Side-chain changes in a minibinder against archaeal ribosomal protein eL14

The starting design is a 78-residue minibinder that lays its first strand alongside a strand of its target, the archaeal large ribosomal subunit protein eL14.

Target sequence: MVKVIDVGRVVVKVLGREAGRKAVVVDIVDENYVVITGPKSLSGVRRRRVNINHIEPTDKKIEIKKGASDEEVLKALEAAGLVEYMKERVKPKLFEITPADVK

Starting design: QEEERRRFLRFLRRFIRFLRRYLRRRREPGSLIWFRIRQGSRTAIVNAYTTSDGKQFFITMNLDDGEREEMILDADEQ

Predicted structure:
Amino acid sequence: MVKVIDVGRVVVKVLGREAGRKAVVVDIVDENYVVITGPKSLSGVRRRRVNINHIEPTDKKIEIKKGASDEEVLKALEAAGLVEYMKERVKPKLFEITPADVK
Amino acid sequence: QEEERRRFLRFLRRFIRFLRRYLRRRREPGSLIWFRIRQGSRTAIVNAYTTSDGKQFFITMNLDDGEREEMILDADEQ
């Protein structure tokens, strides 16, 4: 098992009204929960605890300390050139798969 | 129940091999695809994010029993 979700990781929300919006992991609560922030000013995602199953990691990561404030996250995103990346909403495509669909 | 779980896991492994080929062929940078995988009474959610440069696939598999697996696949390798 490869652990990809860590502090500073940019993730995409996969469920709910914010699906497709990006956020940064700012804290690891436990094996099932993390704290993320867009921050709200960039992607519309408020700082909050989320279930790890409701996010998908990306290849983008910024250098921040555990518990970094939204302002610190914003500055790190600006330094990494990721502001516009964070504002872009991904449009998920949904498929249902059964054994008949796979050979 | 344990046999059904083993059978489902074998199916998921086949699905991941299929998914690698599918994503490689239809490489869409910055895309997110959400798969609901179902066999009998078992389900899983598989999320696949294609990186913005199109070089990697970030895949997460969440099973109905709470297990989660994460993997990073290079788009140009097997």
């Amino acid at each position: 098992m490869v652990k990809v979700i860590d502090v500073g990781r940019v993730v995409v929300k996969v469920l709910g009204r914010e699906a497709g919006r990006k956020a940064v992991v700012v804290d690891i609560v436990d094996e099932n929960y993390v704290v993320i922030t867009g921050p709200k000013s960039l992607s519309g995602v408020r700082r909050r605890r989320v279930n790890i199953n409701h996010i998908e990691p990306t290849d983008k990561k910024i250098e921040i300390k555990k518990g970094a404030s939204d302002e610190e996250v914003l500055k790190a995103l600006e330094a990494a050139g990721l502001v516009e990346y964070m504002k872009e909403r991904v449009k998920p495509k949904l498929f249902e798969i059964t054994p008949a669909d796979v050979k | 129940q344990e046999e059904e779980r083993r059978r489902f896991l074998r199916f998921l492994r086949r699905f991941i091999r299929f998914l690698r080929r599918y994503l490689r062929r239809r490489r869409e940078p910055g895309s997110l695809i959400w798969f609901r995988i179902r066999q009998g009474s078992r389900t899983a959610i598989v999320n696949a994010y294609t990186t913005s440069d199109g070089k990697q696939f970030f895949i997460t598999m969440n099973l109905d029993d709470g297990e989660r697996e994460e993997m990073i696949l290079d788009a140009d390798e097997q």

The binder's first strand pairs through backbone hydrogen bonds with target Lys93, Phe95 and Ile97. Its first helix covers the target from Ile97 to Val102, while its other strands meet target Val4 and the stretch from Ile52 to Asp59. All structures and binding effects here are computed, and none has been tested by experiment.

1. Q: Binder Arg68, in strand 4, touches target Ile52 and hydrogen-bonds to its backbone. Does R68W impair predicted binding?
A: Yes, it does. The mutant cannot be placed reliably, but the loss of that hydrogen bond is a plausible cause.

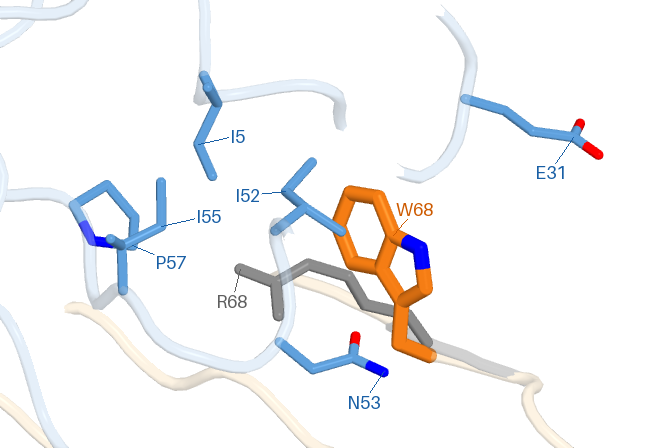
R68W overlaid on the earlier pose near target Ile52 and Asn53, with the old side chain gray, the new one orange and target residues blue. Each close-up shows one of several predicted models, with close polar atoms joined by dashes; the text counts only contacts that most of the models share.

2. Q: In the binder's sheet, Trp34 touches target Leu15 and Leu94, Ile59 grazes target Glu56, and Ile72 meets target Val4. Would W34Y, I59K and I72R together make binding worse or better?
A: Far worse, by prediction. No dependable pose emerges. Two new charges at hydrophobic positions may be costly, but no single change can be blamed.

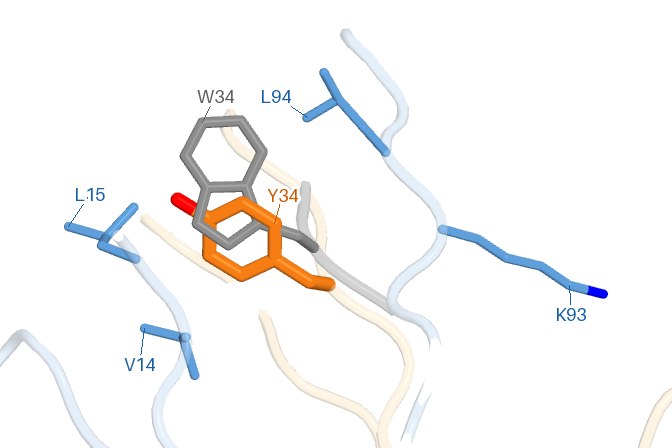
W34Y overlaid on the earlier pose, beside target Val14, Leu15, Lys93 and Leu94.

3. Q: Binder Phe11, in helix 1, rests against target Thr98, Pro99 and Val102. What does F11T do to affinity?
A: It reduces predicted affinity. The pose is uncertain, though threonine is probably too small to cover the surface the ring covers.

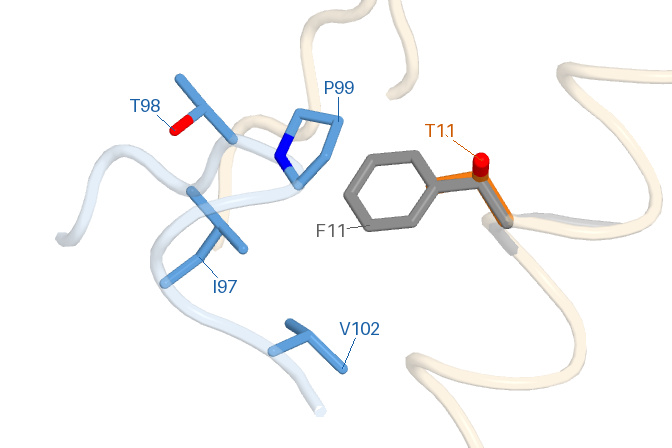
F11T overlaid on the earlier pose, near target Thr98, Pro99 and Val102.

4. Q: On the same helix, binder Phe18 touches target Val102. How does predicted affinity respond to F18Y?
A: It holds steady. Tyrosine keeps the contact, and its hydroxyl apparently adds little. The starting design remains the running best.

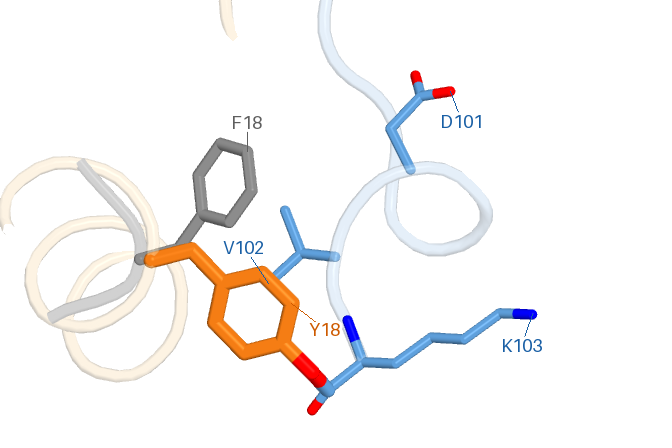
F18Y beside target Asp101, Val102 and Lys103.

5. Q: Binder Thr51 sits in a loop against target Asp59. Is the T51S mutant predicted to improve on the running best?
A: Yes, by a wide margin, and the change is carried forward. Serine still touches Asp59, and binder Thr60 now reaches target Pro57. Removing a methyl group may let the sheet settle closer, although the contacts hardly explain so large a gain.

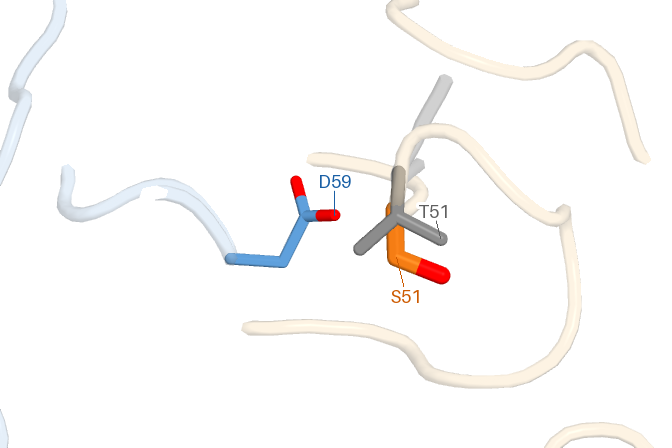
T51S next to target Asp59.

6. Q: In the running best, binder Trp34 in strand 1 touches target Leu94 and shares backbone hydrogen bonds with target Lys93 and Phe95. True or false: W34R would cost some binding.
A: False; predicted binding rises greatly, and this mutant becomes the running best. Arginine keeps those contacts and adds target Val14, Leu15 and Pro92, while binder Glu70 gains a hydrogen bond to the backbone of target Ile5. A slimmer side chain, with its nonpolar carbons, may fit this hydrophobic patch better than a broad ring.

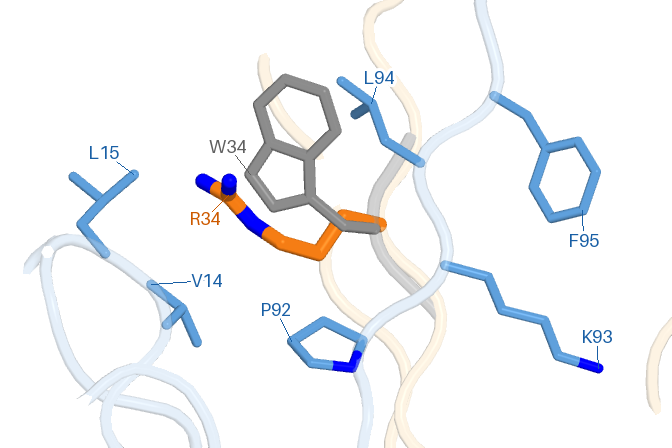
W34R among target Val14, Leu15, Pro92 and Leu94.

7. Q: Binder Ile59, in strand 3, only brushes target Glu56. Does I59V impair binding?
A: No; predicted binding is left intact. Valine makes the same glancing contact, so the missing carbon probably matters little. The running best keeps isoleucine.

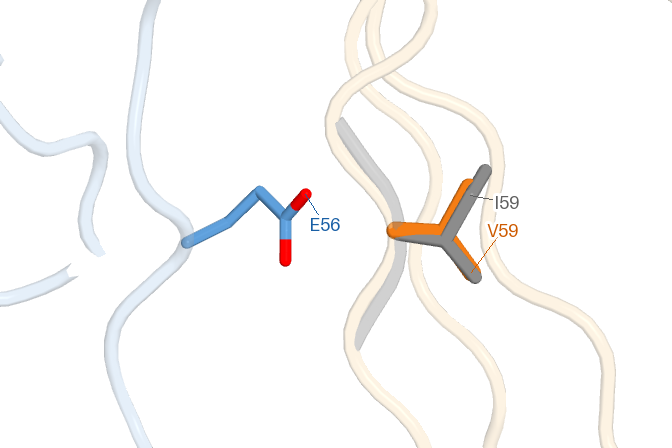
I59V near target Glu56.

8. Q: Binder Thr60, also in strand 3, hydrogen-bonds to target Glu56 and lies against it and Pro57. Would T60F make the binder worse or better?
A: Worse, in the prediction. The ring reaches target Ile5, Ile52, Asn53 and Pro57 but cannot hydrogen-bond to Glu56. Binder Arg68 also trades its bond to target Ile52 for bonds to Glu31 and Asn32. The added packing seemingly fails to repay the lost hydroxyl.

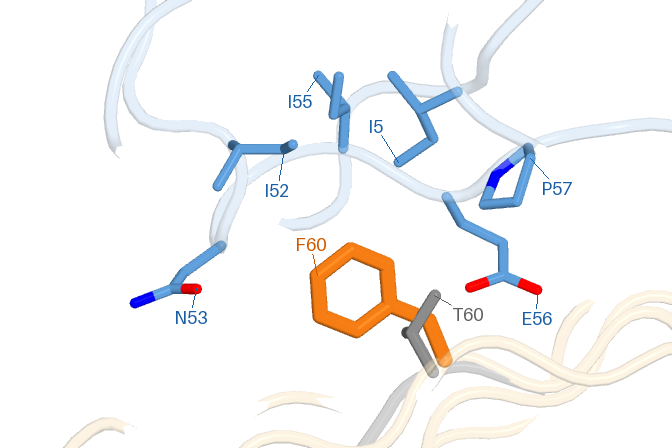
T60F among target Ile5, Ile52, Asn53, Glu56 and Pro57.

9. Q: T60N puts an amide in place of the binder's Thr60 hydroxyl, the partner of target Glu56. Is this mutant predicted to improve on the running best?
A: No, it is a large step backward. Asparagine bonds to the backbone of target Ile55 instead, and binder Glu70 loses hold of target Ile5. Both replacements give up the Glu56 bond, which suggests that this particular pairing matters more than polarity alone.

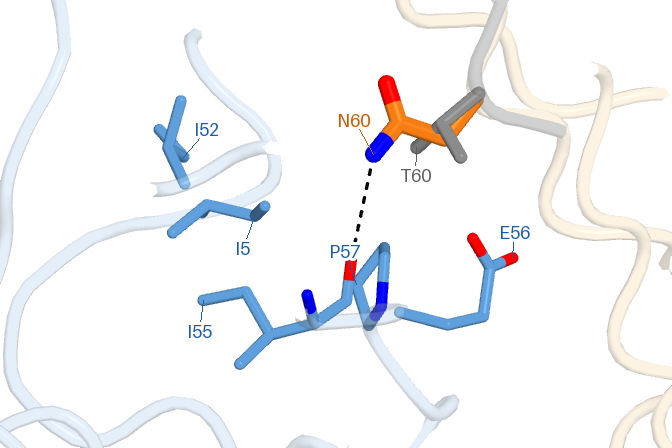
T60N near target Ile55, Glu56 and Pro57.

10. Q: In strand 1, binder Ile33 touches target Phe95 and binder Ile37 touches target Ile97; in strand 3, binder Ile59 grazes target Glu56. True or false: I33Y, I37V and I59V together would cost some binding.
A: False; the mutant gains predicted binding, and all three changes are carried forward. Tyr33 spans target Lys93 and Phe95, and both valines keep the old contacts. Binder Leu32 and Asn47 pick up target Val14, while binder Arg34 leaves target Pro92. The ring's wider reach may help, though this mutant alone cannot establish that.

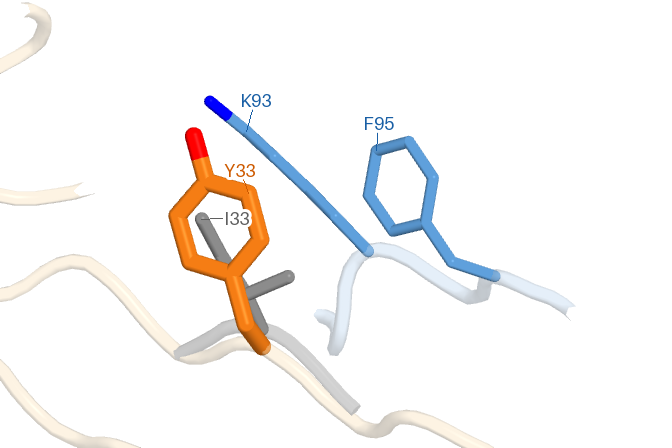
I33Y beside target Lys93 and Phe95.

11. Q: Binder Val37 now rests on target Ile97. What does the reversal V37I do to affinity?
A: It leaves predicted affinity alone, so valine stays. Either residue reaches Ile97. Since I59V is also neutral by itself, Tyr33 is the likeliest source of the preceding gain.

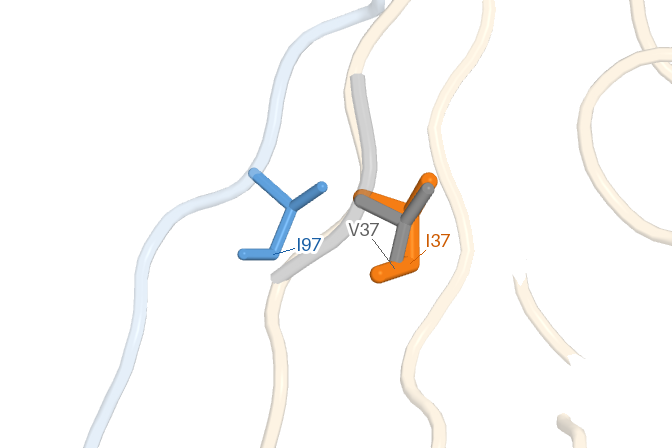
V37I next to target Ile97.

12. Q: Binder Arg38, in strand 1, forms a salt bridge with target Glu96 and a backbone hydrogen bond with target Ile97. How does predicted affinity respond to R38T?
A: It stays about level, and the running best is unchanged. The salt bridge goes but the backbone bond survives, suggesting that strand pairing counts for more here than charge.

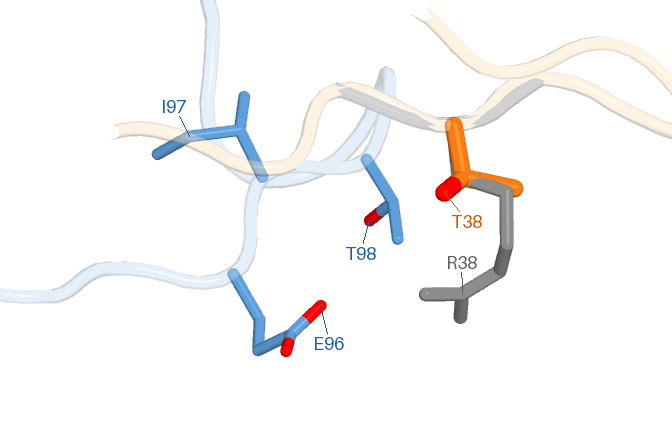
R38T near target Glu96, Ile97 and Thr98.

13. Q: Binder Arg34 lies across target Val14, Leu15 and Leu94. Is R34I predicted to improve on the running best?
A: No, the two are roughly equal, and arginine stays. Isoleucine touches target Val14, Pro92 and Leu94 and preserves the strand pairing, though some neighboring contacts lapse. The advantage over tryptophan therefore probably comes from fit, with no need for a positive charge.

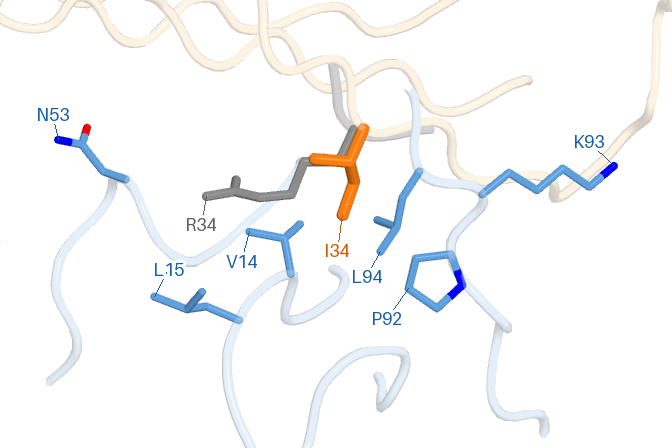
R34I among target Val14, Leu15, Pro92 and Leu94.

14. Q: Binder Arg21, in helix 1, just skims target Lys103. True or false: R21F would cost some binding.
A: False; predicted binding is retained, though the change is not adopted. Phenylalanine finds no lasting contact, and binder Asn47 slips off target Val14. Position 21 appears too peripheral to matter much.

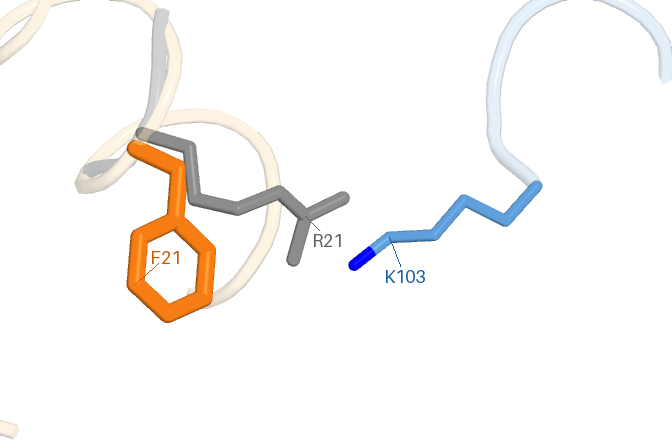
R21F near target Lys103.

15. Q: Binder Asn47, in strand 2, touches target Val14 and Glu56. Does N47H impair binding?
A: No; modeled binding is much the same, and asparagine stays. Histidine meets the same residues, which may be enough, even though binder Arg34 loses its packing against target Val14 and binder Thr60 its packing against target Glu56.

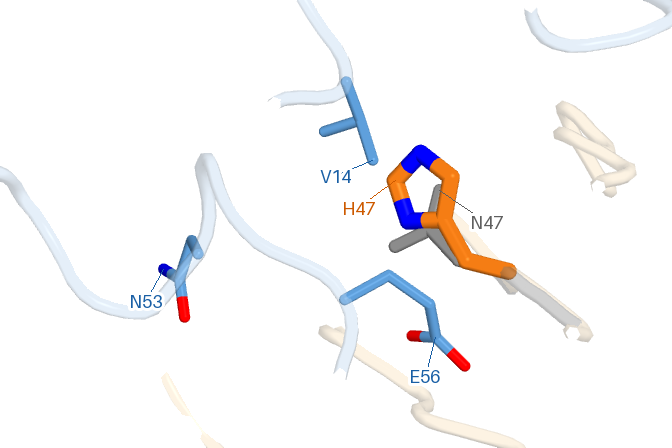
N47H beside target Val14, Asn53 and Glu56.

16. Q: Binder Glu28, in a loop, forms a salt bridge with target Lys93, and binder Tyr33 touches target Lys93 and Phe95. Binder Phe58, in strand 3, covers target Val4, Pro57, Thr58 and Asp59. Would E28Q, Y33D and F58R together make binding worse or better?
A: Predicted binding is far worse. Gln28 loses the salt bridge, Asp33 keeps only Phe95, and Arg58 gives up Val4 and Pro57 while approaching the like-charged target Arg9. Lost packing and repulsion could both contribute, but the changes cannot be judged separately.

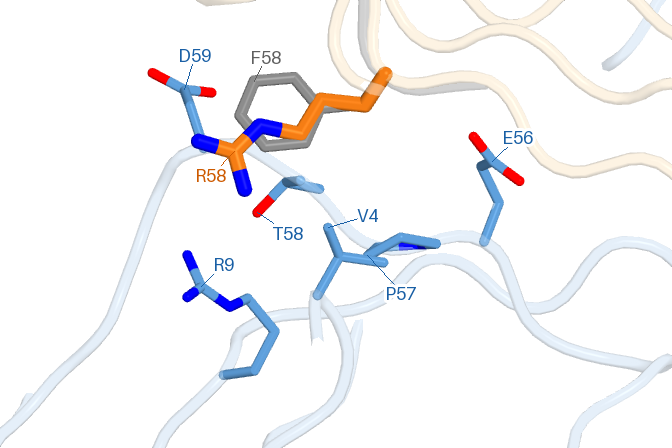
F58R among target Val4, Arg9, Pro57, Thr58 and Asp59.

The best design overall is mutant 10, which carries I33Y, W34R, I37V, T51S and I59V and is predicted to bind far better than the start.

Final design: QEEERRRFLRFLRRFIRFLRRYLRRRREPGSLYRFRVRQGSRTAIVNAYTSSDGKQFFVTMNLDDGEREEMILDADEQ

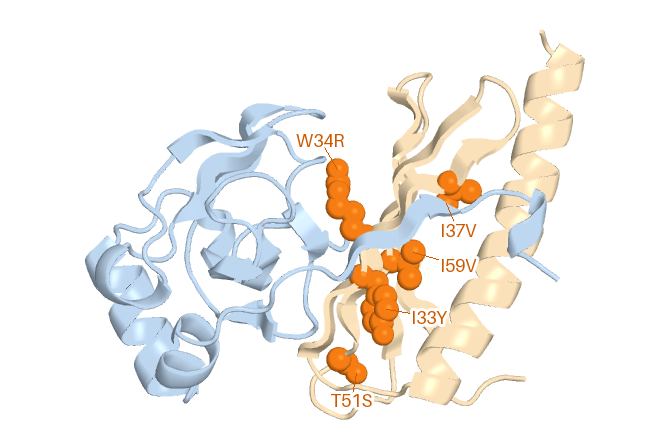
The final complex, with the target pale blue, the binder pale orange and the side chains that differ from the start as orange spheres.

What, then, does eL14 want from a binder? The predictions favor a strand paired with target Lys93, Phe95 and Ile97, carrying arginine or isoleucine in preference to tryptophan at binder position 34, and probably tyrosine at 33. Elsewhere on the binder, they favor a small serine at 51 beside target Asp59, threonine at 60 to hydrogen-bond with target Glu56, arginine at 68 near target Ile52, and phenylalanine at 11 over target Pro99. Binder positions 18, 21, 37, 38, 47 and 59 tolerate the alternatives tried.

The predictions argue against shrinking binder Phe11, putting tryptophan at 68, or giving up the hydroxyl at 60. Less certainly, since those changes come only in groups, they also disfavor placing charges at binder positions 33, 58, 59 and 72.